# Fitting an antibody to Gemmatimonas CheW

This site on the chemotaxis protein CheW from Gemmatimonas poses a mixed chemical problem. Its strands place greasy valines beside acidic and basic side chains, so a binder must cover hydrophobic surface without stranding a charge. All structures and binding effects here come from computation, and none from measurement.

Target sequence: MSTFKSTALFAVRRRAVSTVERATFVCFSIGAHRLAGPVELIDRVLRPSTDTPGVSFEGRELPYADLASPLGLALGGGAVGLRRVLVAHVNDTWWALPVDAVHDVVSVDASEVLPLPAGHPDAHRVGAIATFTRGGSTVLVLDLVRLLR

Starting antibody Fv: VH: DVQLQESGPSLVKPSQTLSLTCSVTGDTVDIFLWSWIRKFPGNRLEYMGFVTNQGSTDYNPSLKSRISITRDTSKNQYYLDLNSVTTEDTATYYCANKRFDYWGQGTLVTVSA VL: DIVLTQSPATLSVTPGNSVSLSCRASQSISSNLHWYQQKSHESPRLLIKYAKERASGIPSRFSGSGSGTDFTLSINSVETEDFGMYFCQQSYNLPLTFGGGTKLEIK

Predicted structure:
């Protein structure tokens, strides 16, 4: 049985089982959606290459991986200067994940992290596992381990 | 192509605030957070916390009431303040990037009356 | 906090021989385990990332293995410049934590 799980998923599960008070996320956008991934899984934030469908990272060439389609989203093409590539290490693999913007890193108390709203969005099918609010906006916490197999 | 260097006092009295600066040179566009780590006598390493380029922080719970990490992006400088120090805070202090693949040279801070 | 237990605390070896250093985590950390070397009066140097990936510029005599809770750093044919402290570090959960270290010394 594989033990490769998202750090965000483990942090949420640990808060449900342990005395861990906080989890820390990188917040980013795809289209109009505010999303989050665990800071422990996201190694770097790079500018996208204009010349290739990927990035060079530590002597390796990482092709862009499509995070948006499994979420039922599309990259919006927003302001070119805001676009970024998340470099993540998930399931023993390096991933280059283009996103429309990277906003900040936030630490979130356990009490602020809520289960997904029942029944309305397809968030469970698209790999979100929790939500929290920042600046009046709902942020979806992604299960990167599930999404990046 | 990224260099980090710690600076600050080498001697601090108990109950005072230990204040250190990390100066960074080189291309940092792809590095989004900066960490402080310390090494105690006896070779034990402790992660202290980080600050992002946007000013958000995370602190080791063991230090959270005493630690403050801040930044001045116009100077490419990142600051550590550790309040109410005791002799147990004597250590070599390092700044590093998120992955700990760039480290400063370290600065020994002794807390002594 | 995730506790990393390194063993042995000290390992004496004759140059040319091979050694293995152990790091055990108090819970599964997947492959989120990294190895550092620190020689006297130097900063730590990243050797192995994500349990098995050599960092840039690290000689091939260094290798890492393991996942979950049990991790090993192997040094084939130890050279005189390899003596010093070795630390493991986990990046699975905050706060990040380090092992207590293994001192590799000449026999």
């Amino acid at each position: 049985m594989s033990t490769f799980k998202s750090t965000a998923l483990f942090a949420v599960r640990r808060r449900a089982v342990s005395t861990v008070e906080r989890a820390t996320f990188v917040c980013f956008s795809i289209g109009a959606h505010r999303l989050a991934g665990p800071v422990e899984l996201i190694d770097r934030v790079l500018r996208p290459s204009t010349d290739t469908p990927g990035v060079s990272f530590e002597g390796r060439e990482l092709p862009y991986a499509d995070l948006a389609s499994p979420l039922g989203l599309a990259l919006g093409g927003g302001a070119v200067g805001l676009r970024r590539v998340l470099v993540a290490h998930v399931n023993d693999t390096w991933w280059a994940l283009p996103v429309d913007a990277v906003h900040d890193v936030v630490s979130v108390d356990a009490s602020e992290v809520l289960p997904l709203p029942a029944g309305h969005p397809d968030a469970h099918r698209v790999g979100a596992i929790a939500t929290f609010t920042r600046g009046g906006s709902t942020v979806l916490v992604l299960d990167l381990v599930r999404l990046l197999r | 192509d990224v260099q980090l260097q710690e600076s600050g006092p080498s001697l601090v009295k108990p109950s005072q605030t230990l204040s250190l600066t990390c100066s960074v040179t080189g291309d940092t566009v792809d590095i989004f957070l900066w960490s402080w780590i310390r090494k105690f006598p006896g070779n034990r390493l402790e992660y202290m916390g980080f600050v992002t380029n946007q000013g958000s922080t995370d602190y080791n719970p063991s230090l959270k009431s005493r630690i403050s990490i801040t930044r001045d992006t116009s100077k490419n400088q990142y600051y550590l303040d550790l309040n109410s120090v005791t002799t147990e805070d004597t250590a070599t202090y390092y700044c590093a990037n998120k992955r700990f693949d760039y480290w400063g040279q370290g600065t020994l801070v002794t807390v002594s009356a | 906090d995730i506790v990393l237990t390194q063993s042995p605390a000290t390992l004496s070896v004759t140059p040319g021989n091979s050694v293995s250093l152990s790091c055990r985590a108090s819970q599964s950390i997947s492959s989120n385990l990294h190895w550092y070397q620190q020689k006297s009066h130097e900063s730590p140097r990243l050797l192995i990332k994500y349990a098995k990936e050599r960092a840039s510029g690290i000689p091939s005599r260094f290798s890492g293995s393991g996942s979950g809770t049990d991790f090993t750093l192997s040094i084939n044919s130890v050279e005189t410049e390899d003596f010093g402290m070795y630390f493991c570090q986990q990046s699975y959960n905050l706060p990040l934590t380090f092992g207590g270290g293994t001192k590799l010394e000449i026999k």

H: and L: mark heavy- and light-chain residues, numbered sequentially along each chain; target residues have no prefix. Each mutant is compared with the parent sequence, the best design so far.

## CDR-L3 and CDR-H3

Q: L:Y92 only grazes K5, T7 and E40. What does L:Y92E do?

A: The predicted effect is negative, and the parent sequence stays. The glutamate finds no steady partner, and L:L94 loses its packing on E40. An added acid may be unwelcome so near E40.

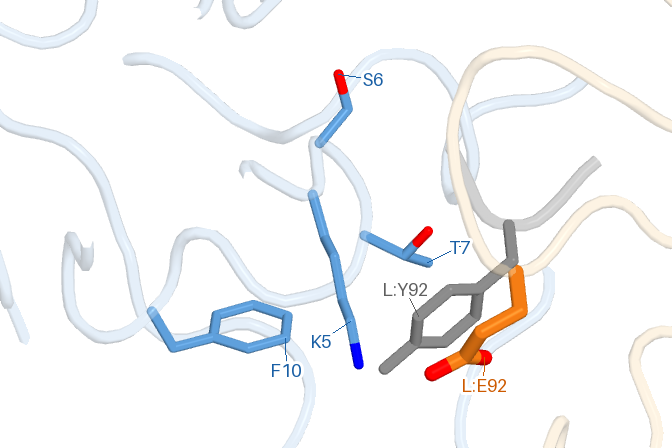
L:Y92E near K5, T7 and F10, with the old side chain gray, the new one orange and target residues blue. The close-ups each come from a single predicted structure, whose polar contacts are dashed; the text counts only contacts that most of the models share.

Q: H:K98 packs on V39 and hydrogen-bonds to the backbone of V39 and I42, while H:R99 forms a salt bridge with D43. How do H:K98R and H:R99Y fare together?

A: The pair is predicted to impair binding and is dropped. The mutant cannot be placed reliably on the target. Arginine may not fit where lysine meets the backbone, but either edit could be responsible.

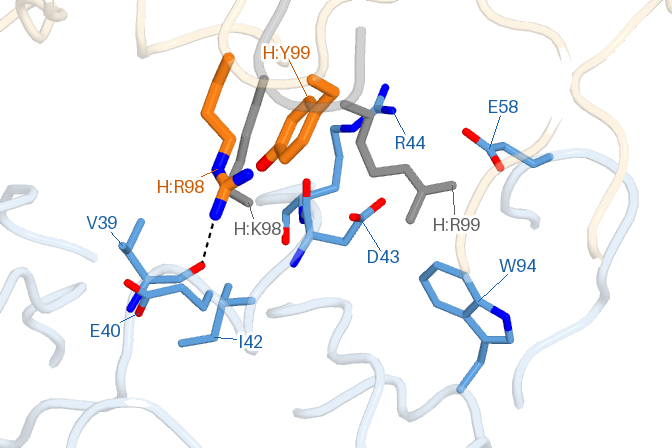
H:K98R and H:R99Y with V39, I42, D43 and R44.

Q: What if H:R99, which lies against D43 and pairs with its charge, undergoes H:R99S alone?

A: The modelled interface improves, and H:R99S enters the parent sequence. Serine hydrogen-bonds to R44, although the salt bridge goes, as does a backbone bond from H:T57 to S107. Removing a long cation beside R44 may be worth more than pairing with D43.

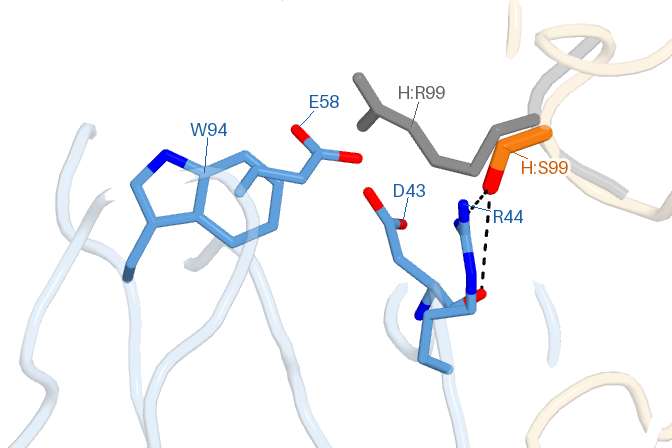
H:R99S with D43 and R44.

## CDR-H2 and the light-chain rim

Q: H:S56 hydrogen-bonds to D104 and the V105 backbone; L:N93 rests on K5 and bonds to its backbone. What follows from H:S56G with L:N93Q?

A: The combination is computed to be favorable, and both edits carry forward. H:G56 bonds to D104 through its backbone, while L:Q93 merely brushes A11, R15 and E40. H:K98 gains packing on D43 and L:L94 a backbone bond to R15, though H:F32 leaves I42. Glycine may ease the loop's turn, but neither edit can be credited alone.

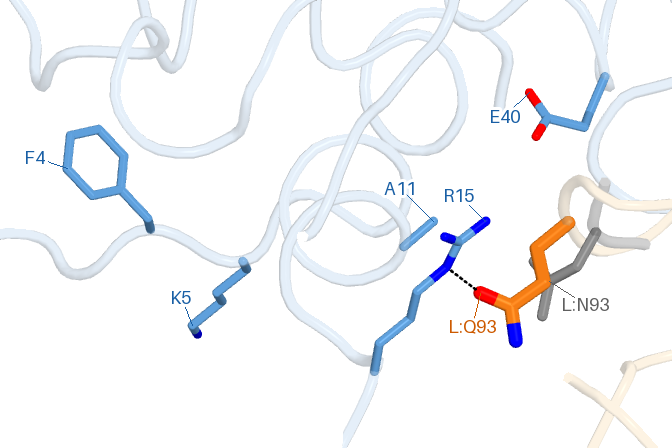
L:N93Q with K5, A11, R15 and E40.

Q: L:S31 scarcely reaches D92, and L:Y92 now lies against R14. What comes of L:S31R plus L:Y92N?

A: The predicted effect is neutral, so neither is kept. L:R31 forms a salt bridge with D92, L:N92 just skims E40, and L:L94 loses its bond to R15. Gains and losses may cancel, or these contacts may matter little.

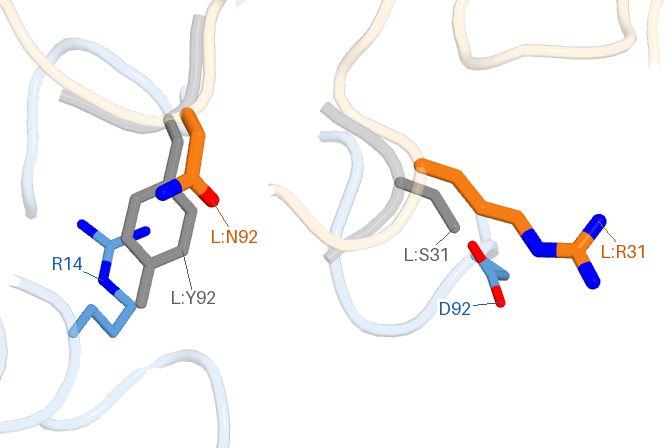
L:S31R and L:Y92N with R14 and D92.

Q: H:T52 hydrogen-bonds to D104 and packs on V105. Does removing a methyl group with H:T52S matter?

A: This edit is predicted to improve binding and joins the parent sequence. Serine preserves those contacts, while H:F32 regains I42 and H:F50 gains packing on T24 and V39. H:K98 packing on D43 and the L:L94 bond to R15 disappear. The smaller residue plausibly lets nearby aromatic rings settle closer.

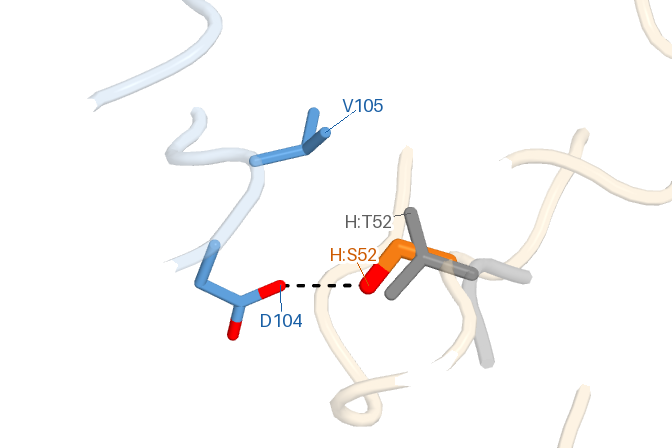
H:T52S with D104 and V105.

Q: H:Q54 leans on D104. What happens with H:Q54G?

A: The modelled interface is about as good as before, and the edit is set aside. Glycine hardly reaches D104, and H:F50 slips off T24. The glutamine's contact apparently contributes little.

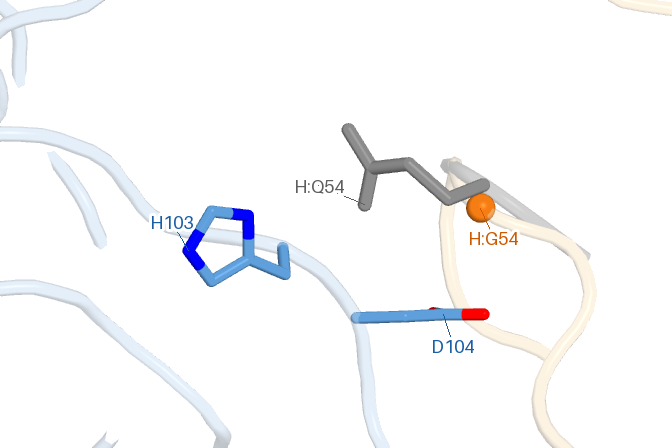
H:Q54G with H103 and D104.

Q: H:F50 covers T24, V39 and V105. How does the larger ring of H:F50W fare?

A: The modelled interface deteriorates, so phenylalanine stays. Tryptophan retains only V39, and H:D58 loses its hydrogen bond to T24. The indole is probably too bulky to lie across the same patch.

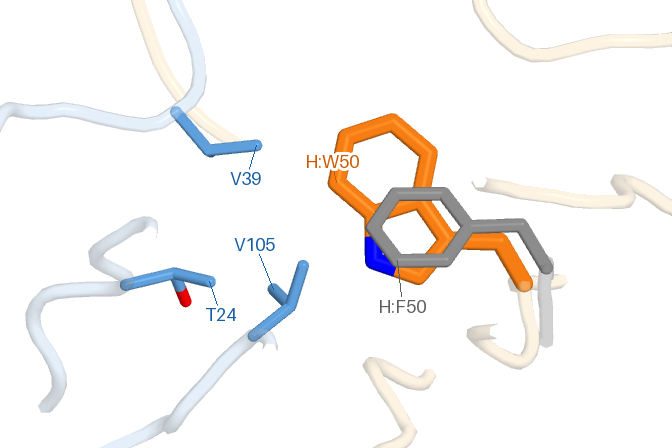
H:F50W with T24, V39 and V105.

Q: H:D58 hydrogen-bonds to T24, and H:N97 sits at the edge of R44's reach. What do H:D58R and H:N97Q bring?

A: Together they are computed to be unfavorable and are discarded. H:R58 still bonds to T24 and packs on R22, H:Q97 stays marginal, and H:T57 recovers its bond to S107. However, H:F50 loses T24 and V39, and L:L94 loses T24. That lost packing may explain the result, whichever edit causes it.

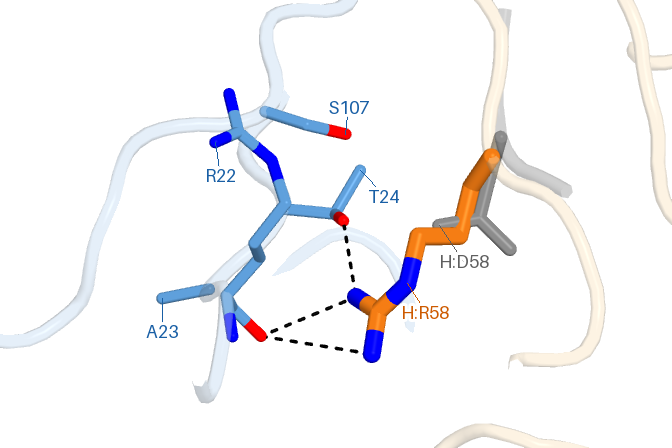
H:D58R with R22, T24 and S107.

Q: In the current parent sequence, L:S31 hydrogen-bonds to D92. What does L:S31R do by itself?

A: Predicted binding is essentially unchanged, and serine is retained. Arginine again packs on D92 and forms a salt bridge, while L:L94 leaves T24. The charge pair may barely repay the cost of shedding water.

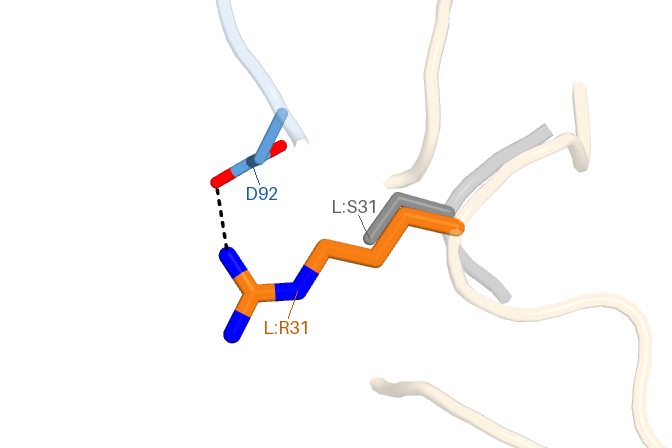
L:S31R with D92.

Q: H:G55 lightly touches D104, and H:T57 does the same with V105 and S107. What is the effect of H:G55P with H:T57S?

A: The predicted effect is strongly negative, and the parent sequence stands. No trustworthy pose emerges. Proline may forbid a turn that glycine allows, although the edits are not tested separately.

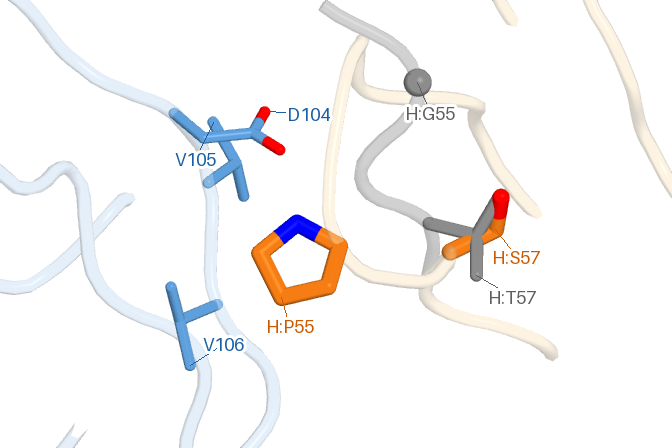
H:G55P and H:T57S, laid onto the parent sequence's pose, with D104, V105 and V106.

## CDR-H1 and the light-chain loops

Q: H:D30 packs on L46; L:L94 packs on T24 and E40 and bonds to E40 through its backbone. How do H:D30N and L:L94A fare?

A: They are predicted to impair binding, and neither carries forward. H:N30 keeps L46 and adds a bond to the R47 backbone, but L:A94 hardly meets E40. H:F50 also loses V39, and H:K98 its bond to I42. Leucine's bulk may support these neighbors, though the pairing leaves that uncertain.

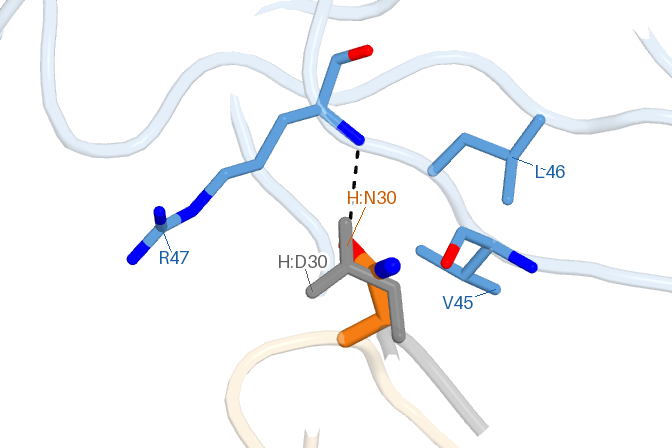
H:D30N with V45, L46 and R47.

Q: L:R54 has no steady contact with the target. What does L:R54L change?

A: It is computed to be neutral and is not adopted. Leucine makes no lasting contact either, as expected of a position away from the interface.

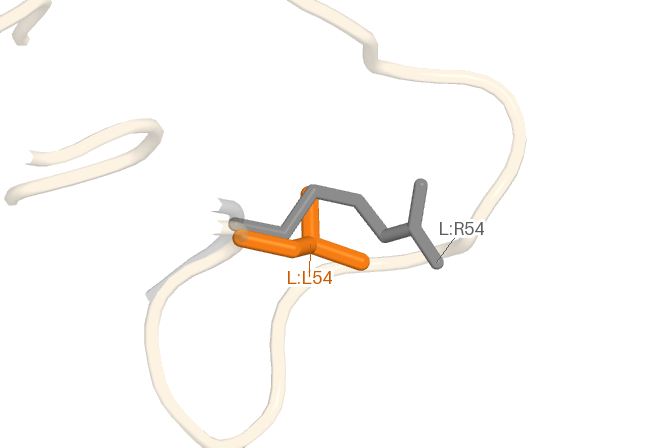
L:R54L, with no target residue close enough to be drawn.

Q: H:L33 rests on V105. What about its isomer, through H:L33I?

A: The modelled interface holds steady, and leucine remains. Isoleucine packs on V105 too, suggesting that either branching pattern fits.

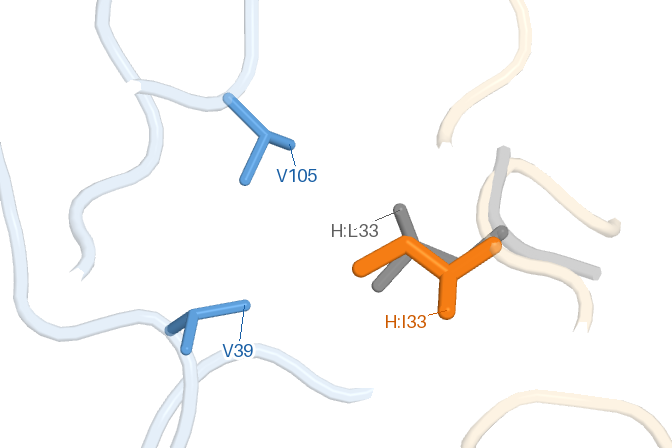
H:L33I with V39 and V105.

Q: L:Y50 hydrogen-bonds to D43 and packs on D43, H89 and W94. What results from L:Y50L, combined with H:L33M at the V105 contact?

A: The modelled interface deteriorates, and both edits are dropped. H:M33 reaches V39 as well as V105, while L:L50 keeps H89 and W94 but loses D43, to which H:S99 now bonds. H:F32 trades I42 and R44 for V102, and H:F50 leaves T24. Either the missing tyrosine hydroxyl or methionine crowding the aromatic rings could be the cause.

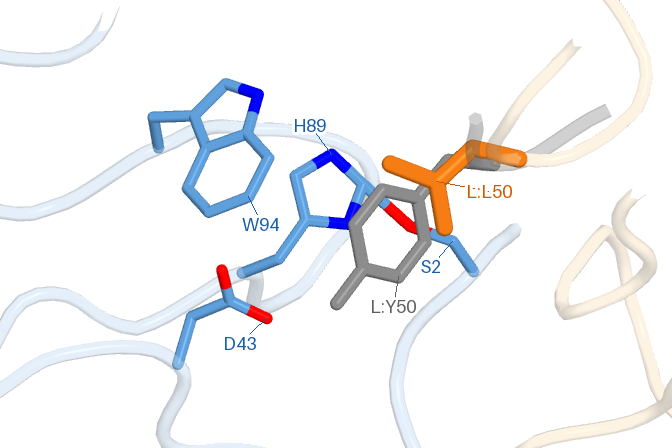
L:Y50L with D43, H89 and W94.

## What this CheW surface asks of a binder

The best design carries H:T52S, H:S56G, H:R99S and L:N93Q. It is predicted to bind far better than the starting antibody, in a confidently modelled pose.

Final sequence: VH: DVQLQESGPSLVKPSQTLSLTCSVTGDTVDIFLWSWIRKFPGNRLEYMGFVSNQGGTDYNPSLKSRISITRDTSKNQYYLDLNSVTTEDTATYYCANKSFDYWGQGTLVTVSA VL: DIVLTQSPATLSVTPGNSVSLSCRASQSISSNLHWYQQKSHESPRLLIKYAKERASGIPSRFSGSGSGTDFTLSINSVETEDFGMYFCQQSYQLPLTFGGGTKLEIK

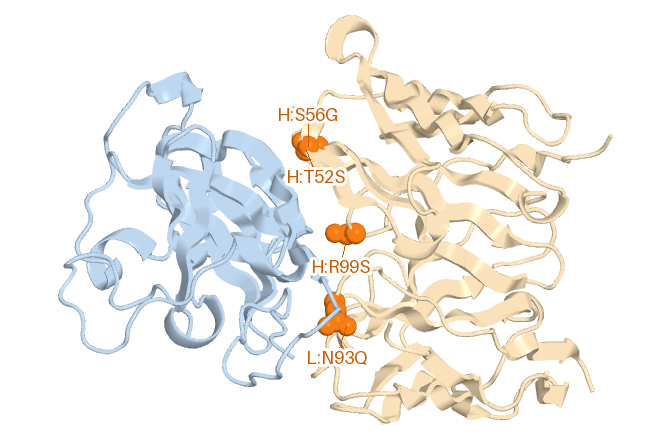
The whole final complex, with the target pale blue, the binder pale orange and side chains that differ from the start as orange spheres.

The predictions favor a closely fitted hydrophobic center: H:F32 across V26, I42 to V45 and V105, H:F50 over T24, V39 and V105, and leucine or isoleucine at H:33. Beside it they favor small residues, with serine at H:52 and H:99 and, less certainly, glycine at H:56.

Around that center, the modelled interface uses H:K98 against D43 and the V39 and I42 backbone, L:Y50 against D43, H89 and W94, and L:L94 against T24 and E40. Salt bridges from H:D101 to R44, L:K49 to E58 and L:E53 to R60 persist, though no edit tests them.

The predictions argue against tryptophan at H:50 and glutamate at L:92. Paired edits also counsel caution with proline at H:55, with replacing H:K98, and with shrinking L:Y50 or L:L94. An extra salt bridge to D92 brings no computed gain, so preserving central packing looks more useful than adding charge at the rim.